A face crowded with arginines poses a chemical problem: a binder must offset their charge while covering the nonpolar patches and satisfying the exposed backbone between them. This target, an LTD domain-containing protein, presents such a face across its strands and loops. All structures here are models, so read every effect on binding as a prediction rather than a measurement.

Target sequence: MFVRGFRTLFSAATAAVVLAGTAALAPLPAEAAITVVLSGIQYDPPGTDYRTNAQLNNEFFTVRNISTRPINLSGFRVLDAANHVFVFPRGYVLPGRSTVIVRTGKNRNRALTLYWNQGNYIWNNTGDTARFQTPAGKTFDTCTYTAVAGRYRVGC

Starting 65-residue minibinder: MESMTFEELFQELEQLLDEAIEASGGGFLGEVAIDLKEMAQMAFDNNDEDGLRDVLESFEYAKQQ

Structure prediction before any mutation:
């Protein structure tokens, strides 16, 4: 049974106009993209830290498409608090009501499993914040956790 | 809403996904089913019934693609 981490959706606001130059700017795409969310982070149990590829791939985050329609995630990003960036591959489509796992280490991507290709851990065992961003760099969702003894993952 | 127990749901889902893997011949639905099988096992190991139902829903949507 998962304990739910913090979630913040940034979708509401926008009046959109961050936007310098109030007259001419096109609406930001992020307002239309609220159908995908961070859904979980497995930040690895404490006590085993040899950084083998298998161990790196035990660390991951998940994203869920909460709509019924497929969504193209090309260029969308997820960052940790230290600004390590995962970029969804060009052409990646997440089916409706589906979850993709993004593992920290290396392997060949599959339909619902992607790999960040890192050589070191990303998600800190002591706490972290994931930020989900549009290709333009606008954050529209976050997931924050702190360490709890014996816990190695959170839901968002 | 389904009357299946958590264990029955897992067993049914495993059978559905195994059948899809076998039938697909390496196609998209089979690749999805392989990933969903891993997710179902994680949900089952963590007593996560909502996660298991999410896997079933994902499989149903993937068949429609």
């Amino acid at each position: 049974m998962f304990v739910r981490g913090f979630r913040t959706l940034f979708s509401a606001a926008t009046a959109a106009v961050v936007l310098a130059g109030t007259a001419a700017l096109a609406p930001l795409p992020a307002e239309a993209a609220i159908t995908v969310v961070l859904s979980g982070i497995q930040y690895d149990p404490p006590g085993t830290d040899y950084r083998t590829n298998a161990q790196l791939n035990n660390e991951f985050f998940t994203v869920r498409n909460i709509s019924t329609r497929p969504i193209n995630l090309s260029g969308f990003r997820v960052l940790d608090a230290a600004n390590h960036v995962f970029v969804f591959p060009r052409g990646y489509v997440l089916p409706g009501r589906s979850t993709v796992i993004v593992r920290t280490g290396k392997n060949r991507n599959r339909a619902l499993t992607l790999y960040w290709n890192q050589g070191n851990y990303i998600w800190n065992n002591t706490g972290d914040t994931a930020r989900f961003q549009t290709p333009a760099g606008k954050t529209f969702d976050t997931c924050t956790y702190t360490a709890v003894a014996g816990r190695y993952r959170v839901g968002c | 809403m389904e009357s299946m127990t958590f264990e029955e749901l897992f067993q049914e889902l495993e059978q559905l996904l195994d059948e899809a893997i076998e039938a697909s011949g390496g196609g998209f639905l089979g690749e999805v089913a392989i990933d969903l099988k891993e997710m179902a096992q994680m949900a089952f190991d963590n007593n996560d019934e909502d996660g298991l139902r999410d896997v079933l829903e994902s499989f149903e949507y993937a068949k429609q693609q």

The binder meets the target mainly through helices 2 and 3. Substitutions are always in the binder, and the residues they touch belong to the target. Each mutant is compared with the parent, the best design so far.

What does G51E+Y61N do? In helix 3, Gly51 has no steady partner, while Tyr61 lies against Thr68, Gly96 and Arg97.

Prediction: The mutant is a better predicted binder and becomes the parent. Glu51 forms a salt bridge with Arg153, Asn61 hydrogen-bonds to the backbone of Thr68 and Gly96, and binder Phe28 gains contact with Pro95. Either new polar interaction could account for the gain.

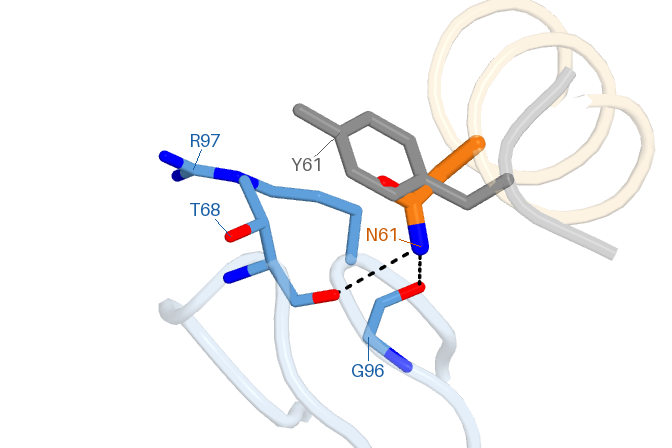
Y61N beside target Thr68, Gly96 and Arg97, with the old side chain gray, the new one orange and target residues blue. Throughout, dashed lines are the polar contacts of just the one model drawn; some don't hold up in repeat predictions, and the text doesn't count them.

How does D35E+S58D fare? Asp35 in helix 2 pairs with Arg110 and hydrogen-bonds to Thr113 and the backbone of Ala111 and Leu112. Ser58 in helix 3 bonds to the Arg97 backbone.

Prediction: The effect is strongly negative, and no reliable binding mode emerges. Glutamate may be too long for the aspartate's network, or Asp58 may bring charge too near a backbone carbonyl.

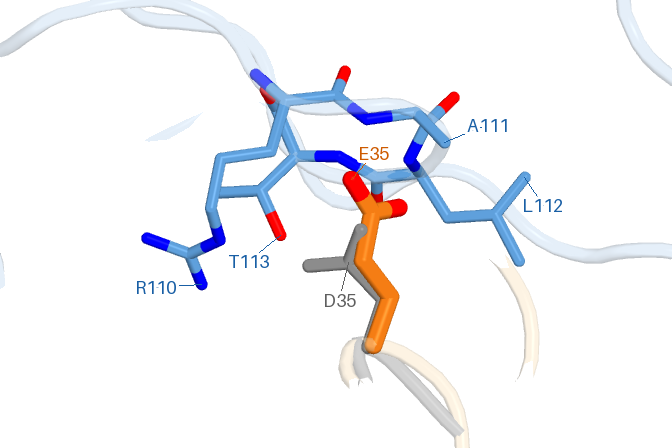
D35E overlaid on the parent's pose, with target Arg110, Ala111, Leu112 and Thr113.

What follows from M39L+E57W? Met39 in helix 2 covers Ile101 and Leu112; Glu57 in helix 3 makes salt bridges with Arg64 and Arg97.

Prediction: This is a far poorer predicted binder, and it docks differently. Leu39 touches Thr99 and Ile101, while Trp57 rests on Arg97. Trading a charge partner for a bulky ring is a plausible cause.

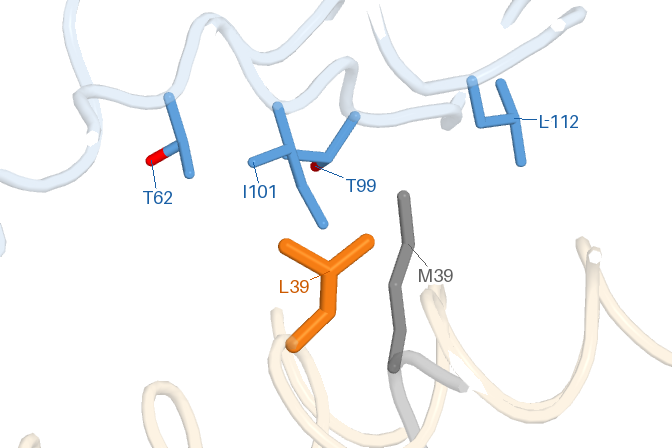
M39L with target Thr62, Thr99, Ile101 and Leu112.

How does helix 3 respond to S58Y+N61R? Ser58 bonds to the backbone of Arg97, and Asn61 to that of Thr68 and Gly96.

Prediction: The mutant is far inferior by the score. In a different pose, Tyr58 meets Leu112 and Arg61 finds no stable partner. Both side chains may be too large here, and arginine adds positive charge near the target's own.

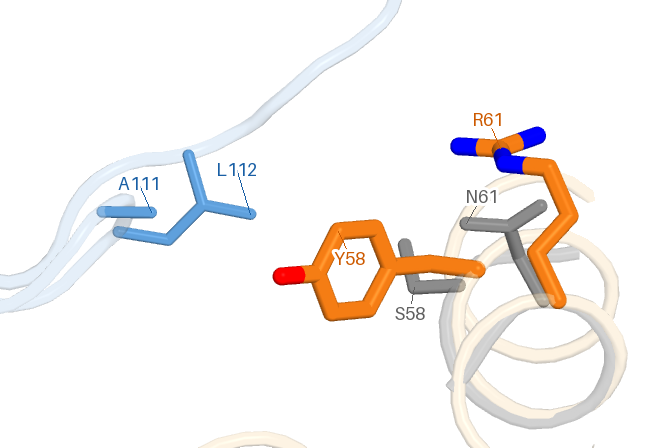
S58Y+N61R near target Ala111 and Leu112, with the parent overlaid on the mutant's pose.

What about M39A+N46M+D54P? Met39 covers Ile101 and Leu112. Asn46, late in helix 2, bonds to Tyr152 and touches Arg153, and Asp54 in helix 3 leans on Arg64.

Prediction: The effect is sharply negative, leaving the pose uncertain. Proline lacks the amide hydrogen a helix needs, and alanine covers little surface, so either could be responsible.

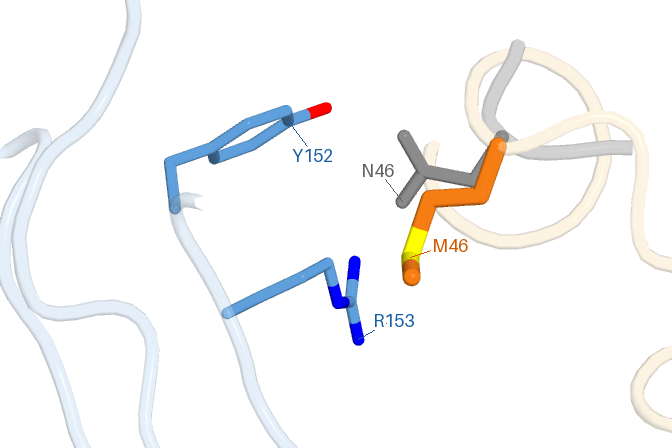
N46M overlaid on the parent's pose, with target Tyr152 and Arg153.

What comes of L36I+D54Q? Leu36 in helix 2 sits against Leu112, and Asp54 against Arg64.

Prediction: Predicted binding is much poorer. Ile36 still meets Leu112, but Gln54 only grazes Arg64, and the Pro95 contact passes from binder Phe28 to binder Gln65. These small shifts do not readily explain so large a drop.

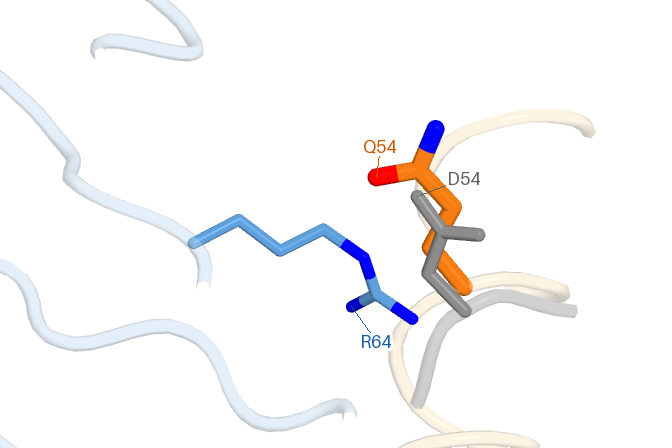
D54Q beside target Arg64.

What happens with M39Q+D54A+S58A? The parent uses these positions to cover Ile101 and Leu112, touch Arg64 and bond to the Arg97 backbone, respectively.

Prediction: The mutant is superior by the score and becomes the parent. Gln39 keeps Ile101 and hydrogen-bonds to the Thr99 backbone, Ala54 skims Arg64 and Arg97, and Ala58 nestles against Ser98. Binder Glu51 takes over the Arg64 salt bridge from binder Glu57, while binder Met42 reaches Ile101. Small, helix-favoring alanines may let the surfaces settle together, although no substitution earns the credit alone.

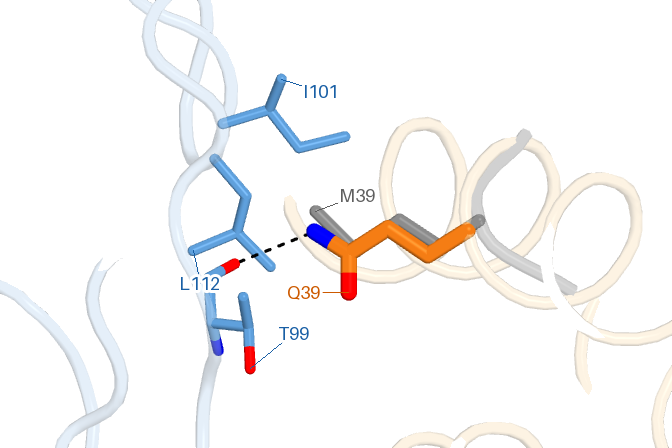
M39Q with target Thr99, Ile101 and Leu112.

Does V32I+N46M matter? Val32 in helix 2 brushes Pro95, Ala111 and Leu112; Asn46 contacts Tyr152 and Arg153.

Prediction: The score is essentially unchanged, and the parent stays. Ile32 presses against Leu112, and Met46 keeps Arg153 without the Tyr152 hydrogen bond. That bond may be dispensable, or the added packing may offset its loss.

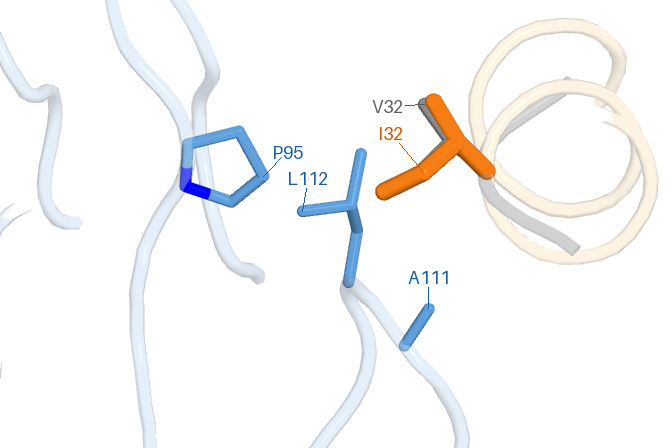
V32I with target Pro95, Ala111 and Leu112.

Where does V32F+N61A lead? Val32 lightly touches the Pro95 and Leu112 patch, and Asn61 bonds to the backbone of Thr68 and Gly96.

Prediction: The result is a much poorer predicted binder. Phe32 reaches Pro95, Ser98 and Leu112, while Ala61 retains only Arg97. Binder Phe28 loses Pro95, and binder Asp35 its bond to Thr113. Crowding by the ring and the loss of asparagine's hydrogen bonds are both plausible causes.

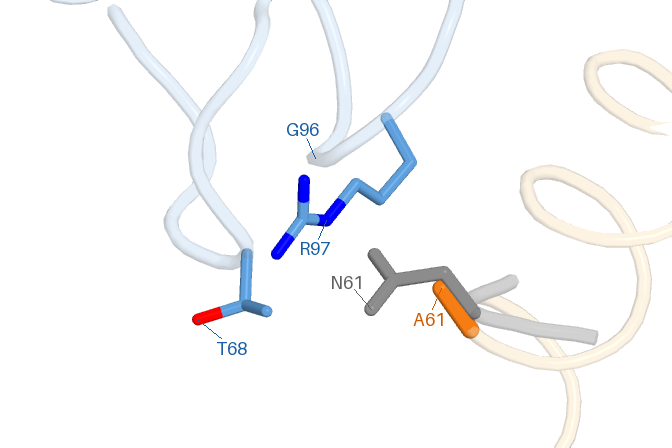
N61A with target Thr68, Gly96 and Arg97.

What is the effect of F28K+V32L? Phe28 in helix 2 rests on Pro95, which Val32 only brushes.

Prediction: The effect is about neutral. Lys28 has no lasting contact, but Leu32 now covers Pro95 and Leu112, perhaps standing in for the missing ring.

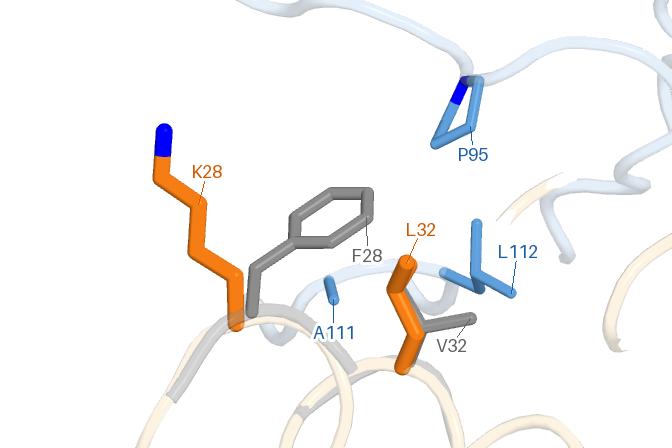
F28K+V32L with target Pro95, Ala111 and Leu112.

How about L36P+E57D? Leu36 lies against Leu112, and Glu57 forms a salt bridge with Arg97.

Prediction: The mutant is greatly inferior by the score, with no dependable docking. Proline probably disrupts helix 2, and the shorter aspartate may also struggle to reach Arg97.

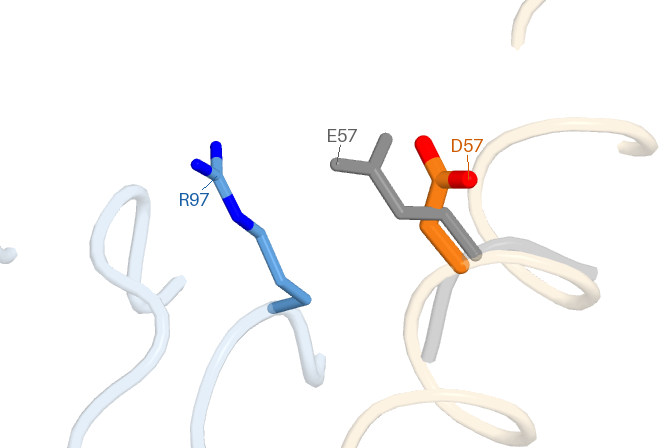
E57D overlaid on the parent's pose, beside target Arg97.

What does G25A+F44Y+N46M bring? Gly25 in a loop and Phe44 in helix 2 have no steady target partners; Asn46 meets Tyr152 and Arg153.

Prediction: Predicted binding holds level. Ala25 and Tyr44 stay out of the interface, and Met46 touches Arg153. With no new contact to compensate, the Tyr152 hydrogen bond appears optional.

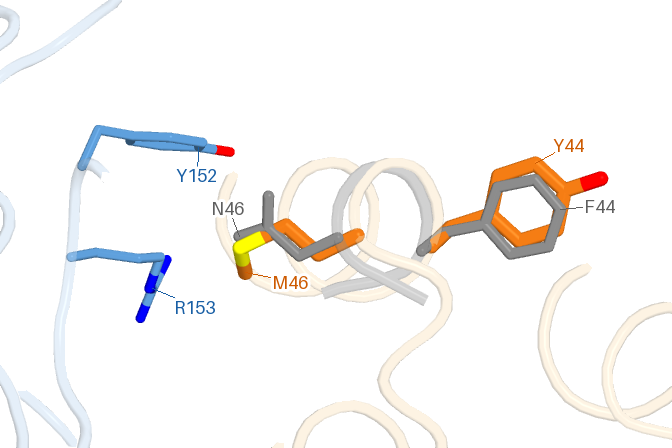
F44Y and N46M with target Tyr152 and Arg153.

How does helix 2 take F28H+E31Y+E38R? Phe28 rests on Pro95, Glu31 grazes Ala111, and Glu38 pairs with Arg103 and Arg110.

Prediction: The effect is heavily negative, and the model cannot place the binder with confidence. Arg38 would face like charges, making repulsion the leading suspect, though the other substitutions may contribute.

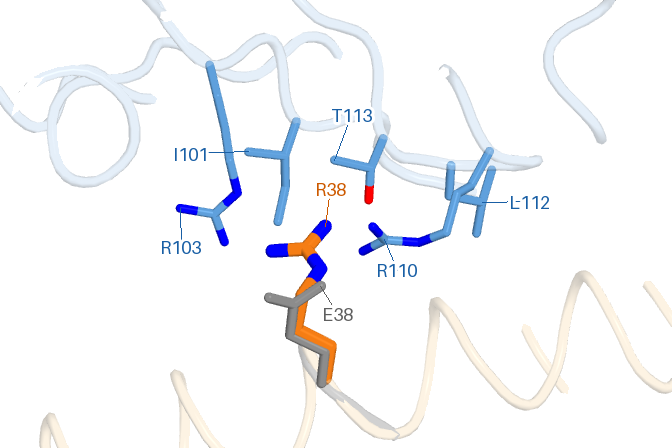
E38R overlaid on the parent's pose, with target Ile101, Arg103, Arg110, Leu112 and Thr113.

And E31K+E38D+N46P? Along helix 2, Glu31 skims Ala111, Glu38 bridges Arg103 and Arg110, and Asn46 contacts Tyr152 and Arg153.

Prediction: This mutant is a far poorer predicted binder. Lys31 still skims Ala111, Asp38 reaches only Arg110, and Pro46 loses its partners. Shorter reach, added positive charge and a strained helix could each play a part.

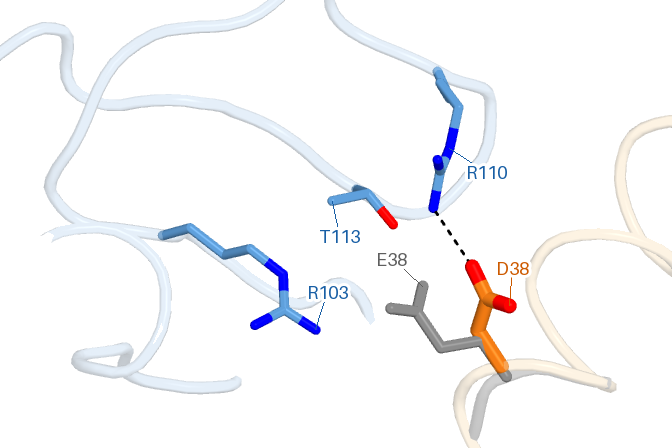
E38D with target Arg103, Arg110 and Thr113.

What does F28Y+V32I change? Phe28 covers Pro95, and Val32 lightly meets Pro95, Ala111 and Leu112.

Prediction: By the score, very little changes. Tyr28 only brushes Val93 and Pro95, while Ile32 sits more firmly against Ala111 and Leu112. This patch seems to accept several arrangements.

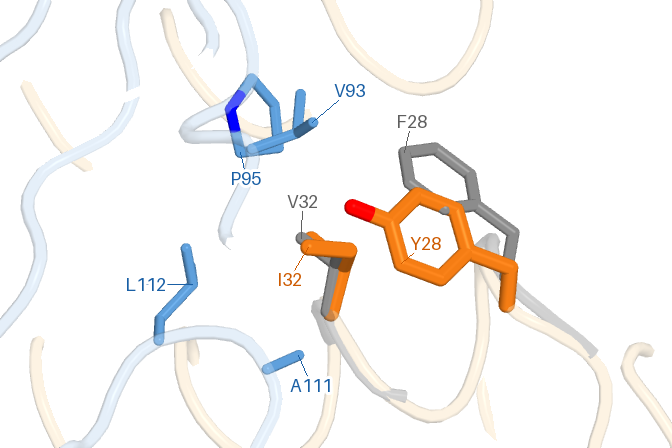
F28Y+V32I with target Val93, Pro95, Ala111 and Leu112.

What results from F28H+E51Q? Phe28 touches Pro95, and Glu51 holds a salt bridge with Arg64.

Prediction: The effect is strongly negative, and the binder shifts. His28 grazes Arg108, while Gln51 contacts Ser98 and bonds to the Thr99 backbone. Binder Asp35 loses its hold on Ala111 and Leu112, which may matter most, though which substitution drives the shift is unclear.

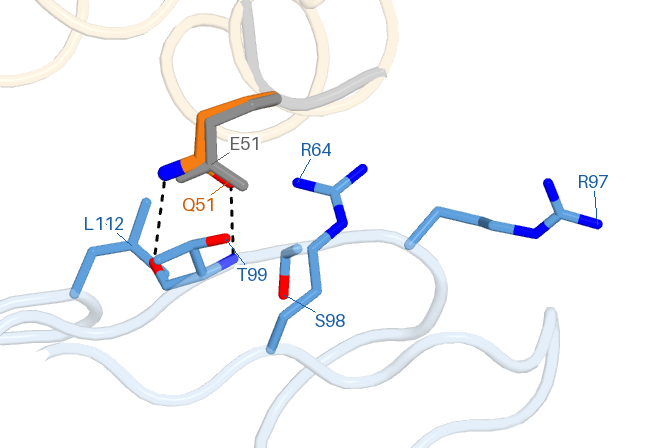
E51Q with target Arg64, Arg97, Ser98, Thr99 and Leu112, the parent overlaid on the mutant's pose.

How does E51F+A54M compare? Glu51 pairs with Arg64, and Ala54 skims Arg64 and Arg97.

Prediction: It is neither a better nor a poorer predicted binder. Phe51 lies against Thr99 and Met54 against Arg64. Nonpolar contact can apparently replace this salt bridge, so lost charge alone is an unlikely explanation for the previous mutant.

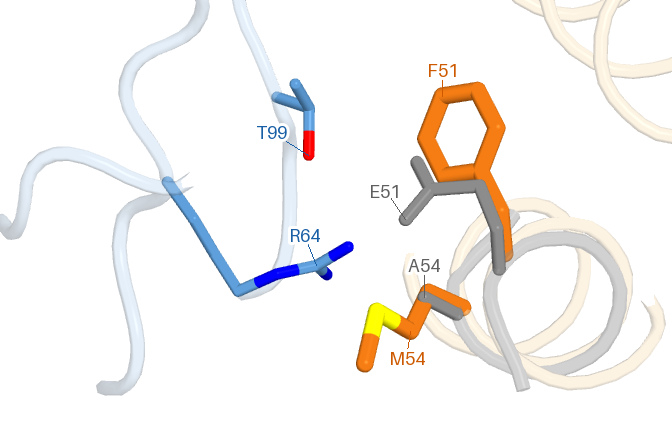
E51F+A54M with target Arg64 and Thr99.

What does V32I+F44Y+K63M do? Val32 brushes Pro95, Ala111 and Leu112, while Phe44 and, in helix 3, Lys63 make no steady target contact.

Prediction: The effect is negligible. Ile32 again meets Leu112, and Tyr44 and Met63 remain unengaged. A little extra packing at position 32 seems to add nothing.

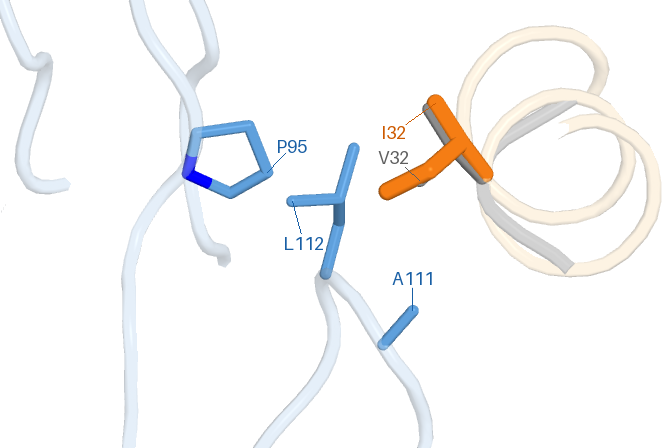
V32I with target Pro95, Ala111 and Leu112.

The best design overall carries M39Q+G51E+D54A+S58A+Y61N. It is a far better predicted binder than the starting design, and its interface is modeled with confidence.

Final sequence: MESMTFEELFQELEQLLDEAIEASGGGFLGEVAIDLKEQAQMAFDNNDEDELRAVLEAFENAKQQ

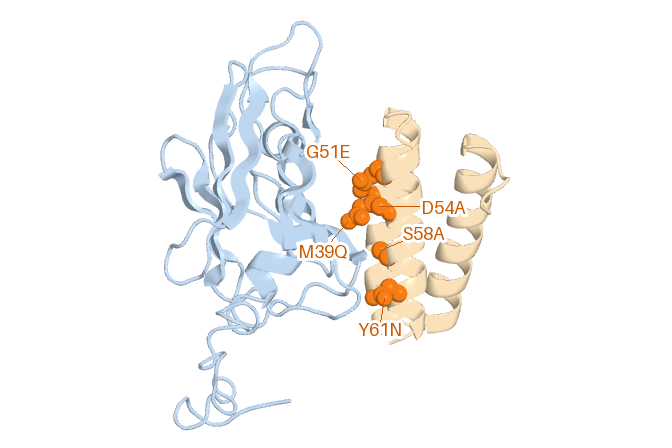
The final complex, with the target pale blue, the binder pale orange and side chains that differ from the start as orange spheres.

The predictions favor acids of suitable reach facing the target's arginines: binder Asp35 at Arg110 and the adjoining loop, Glu38 between Arg103 and Arg110, and Glu57 at Arg97. They also favor amides that bond to exposed backbone, with binder Gln39 at Thr99 and Asn61 at Thr68 and Gly96. Binder Leu36 and Met42 supply nonpolar cover for Leu112, Phe60 and Ile101, and a small Ala58 fits against Ser98. Target Arg64 accepts either Glu51 with Ala54 or the nonpolar Phe51 with Met54. Binder position 46 tolerates methionine, position 32 takes medium aliphatic residues, and position 28 allows tyrosine or lysine alongside a larger residue at 32.

The predictions disfavor helical prolines, positive charge facing the arginines, altered acid length at binder positions 35, 38 and 57, and bulky rings at 32, 57 and 58. Mutants containing His28 or Ile36 also fare badly. Because every mutant combines substitutions, each of these warnings remains an inference.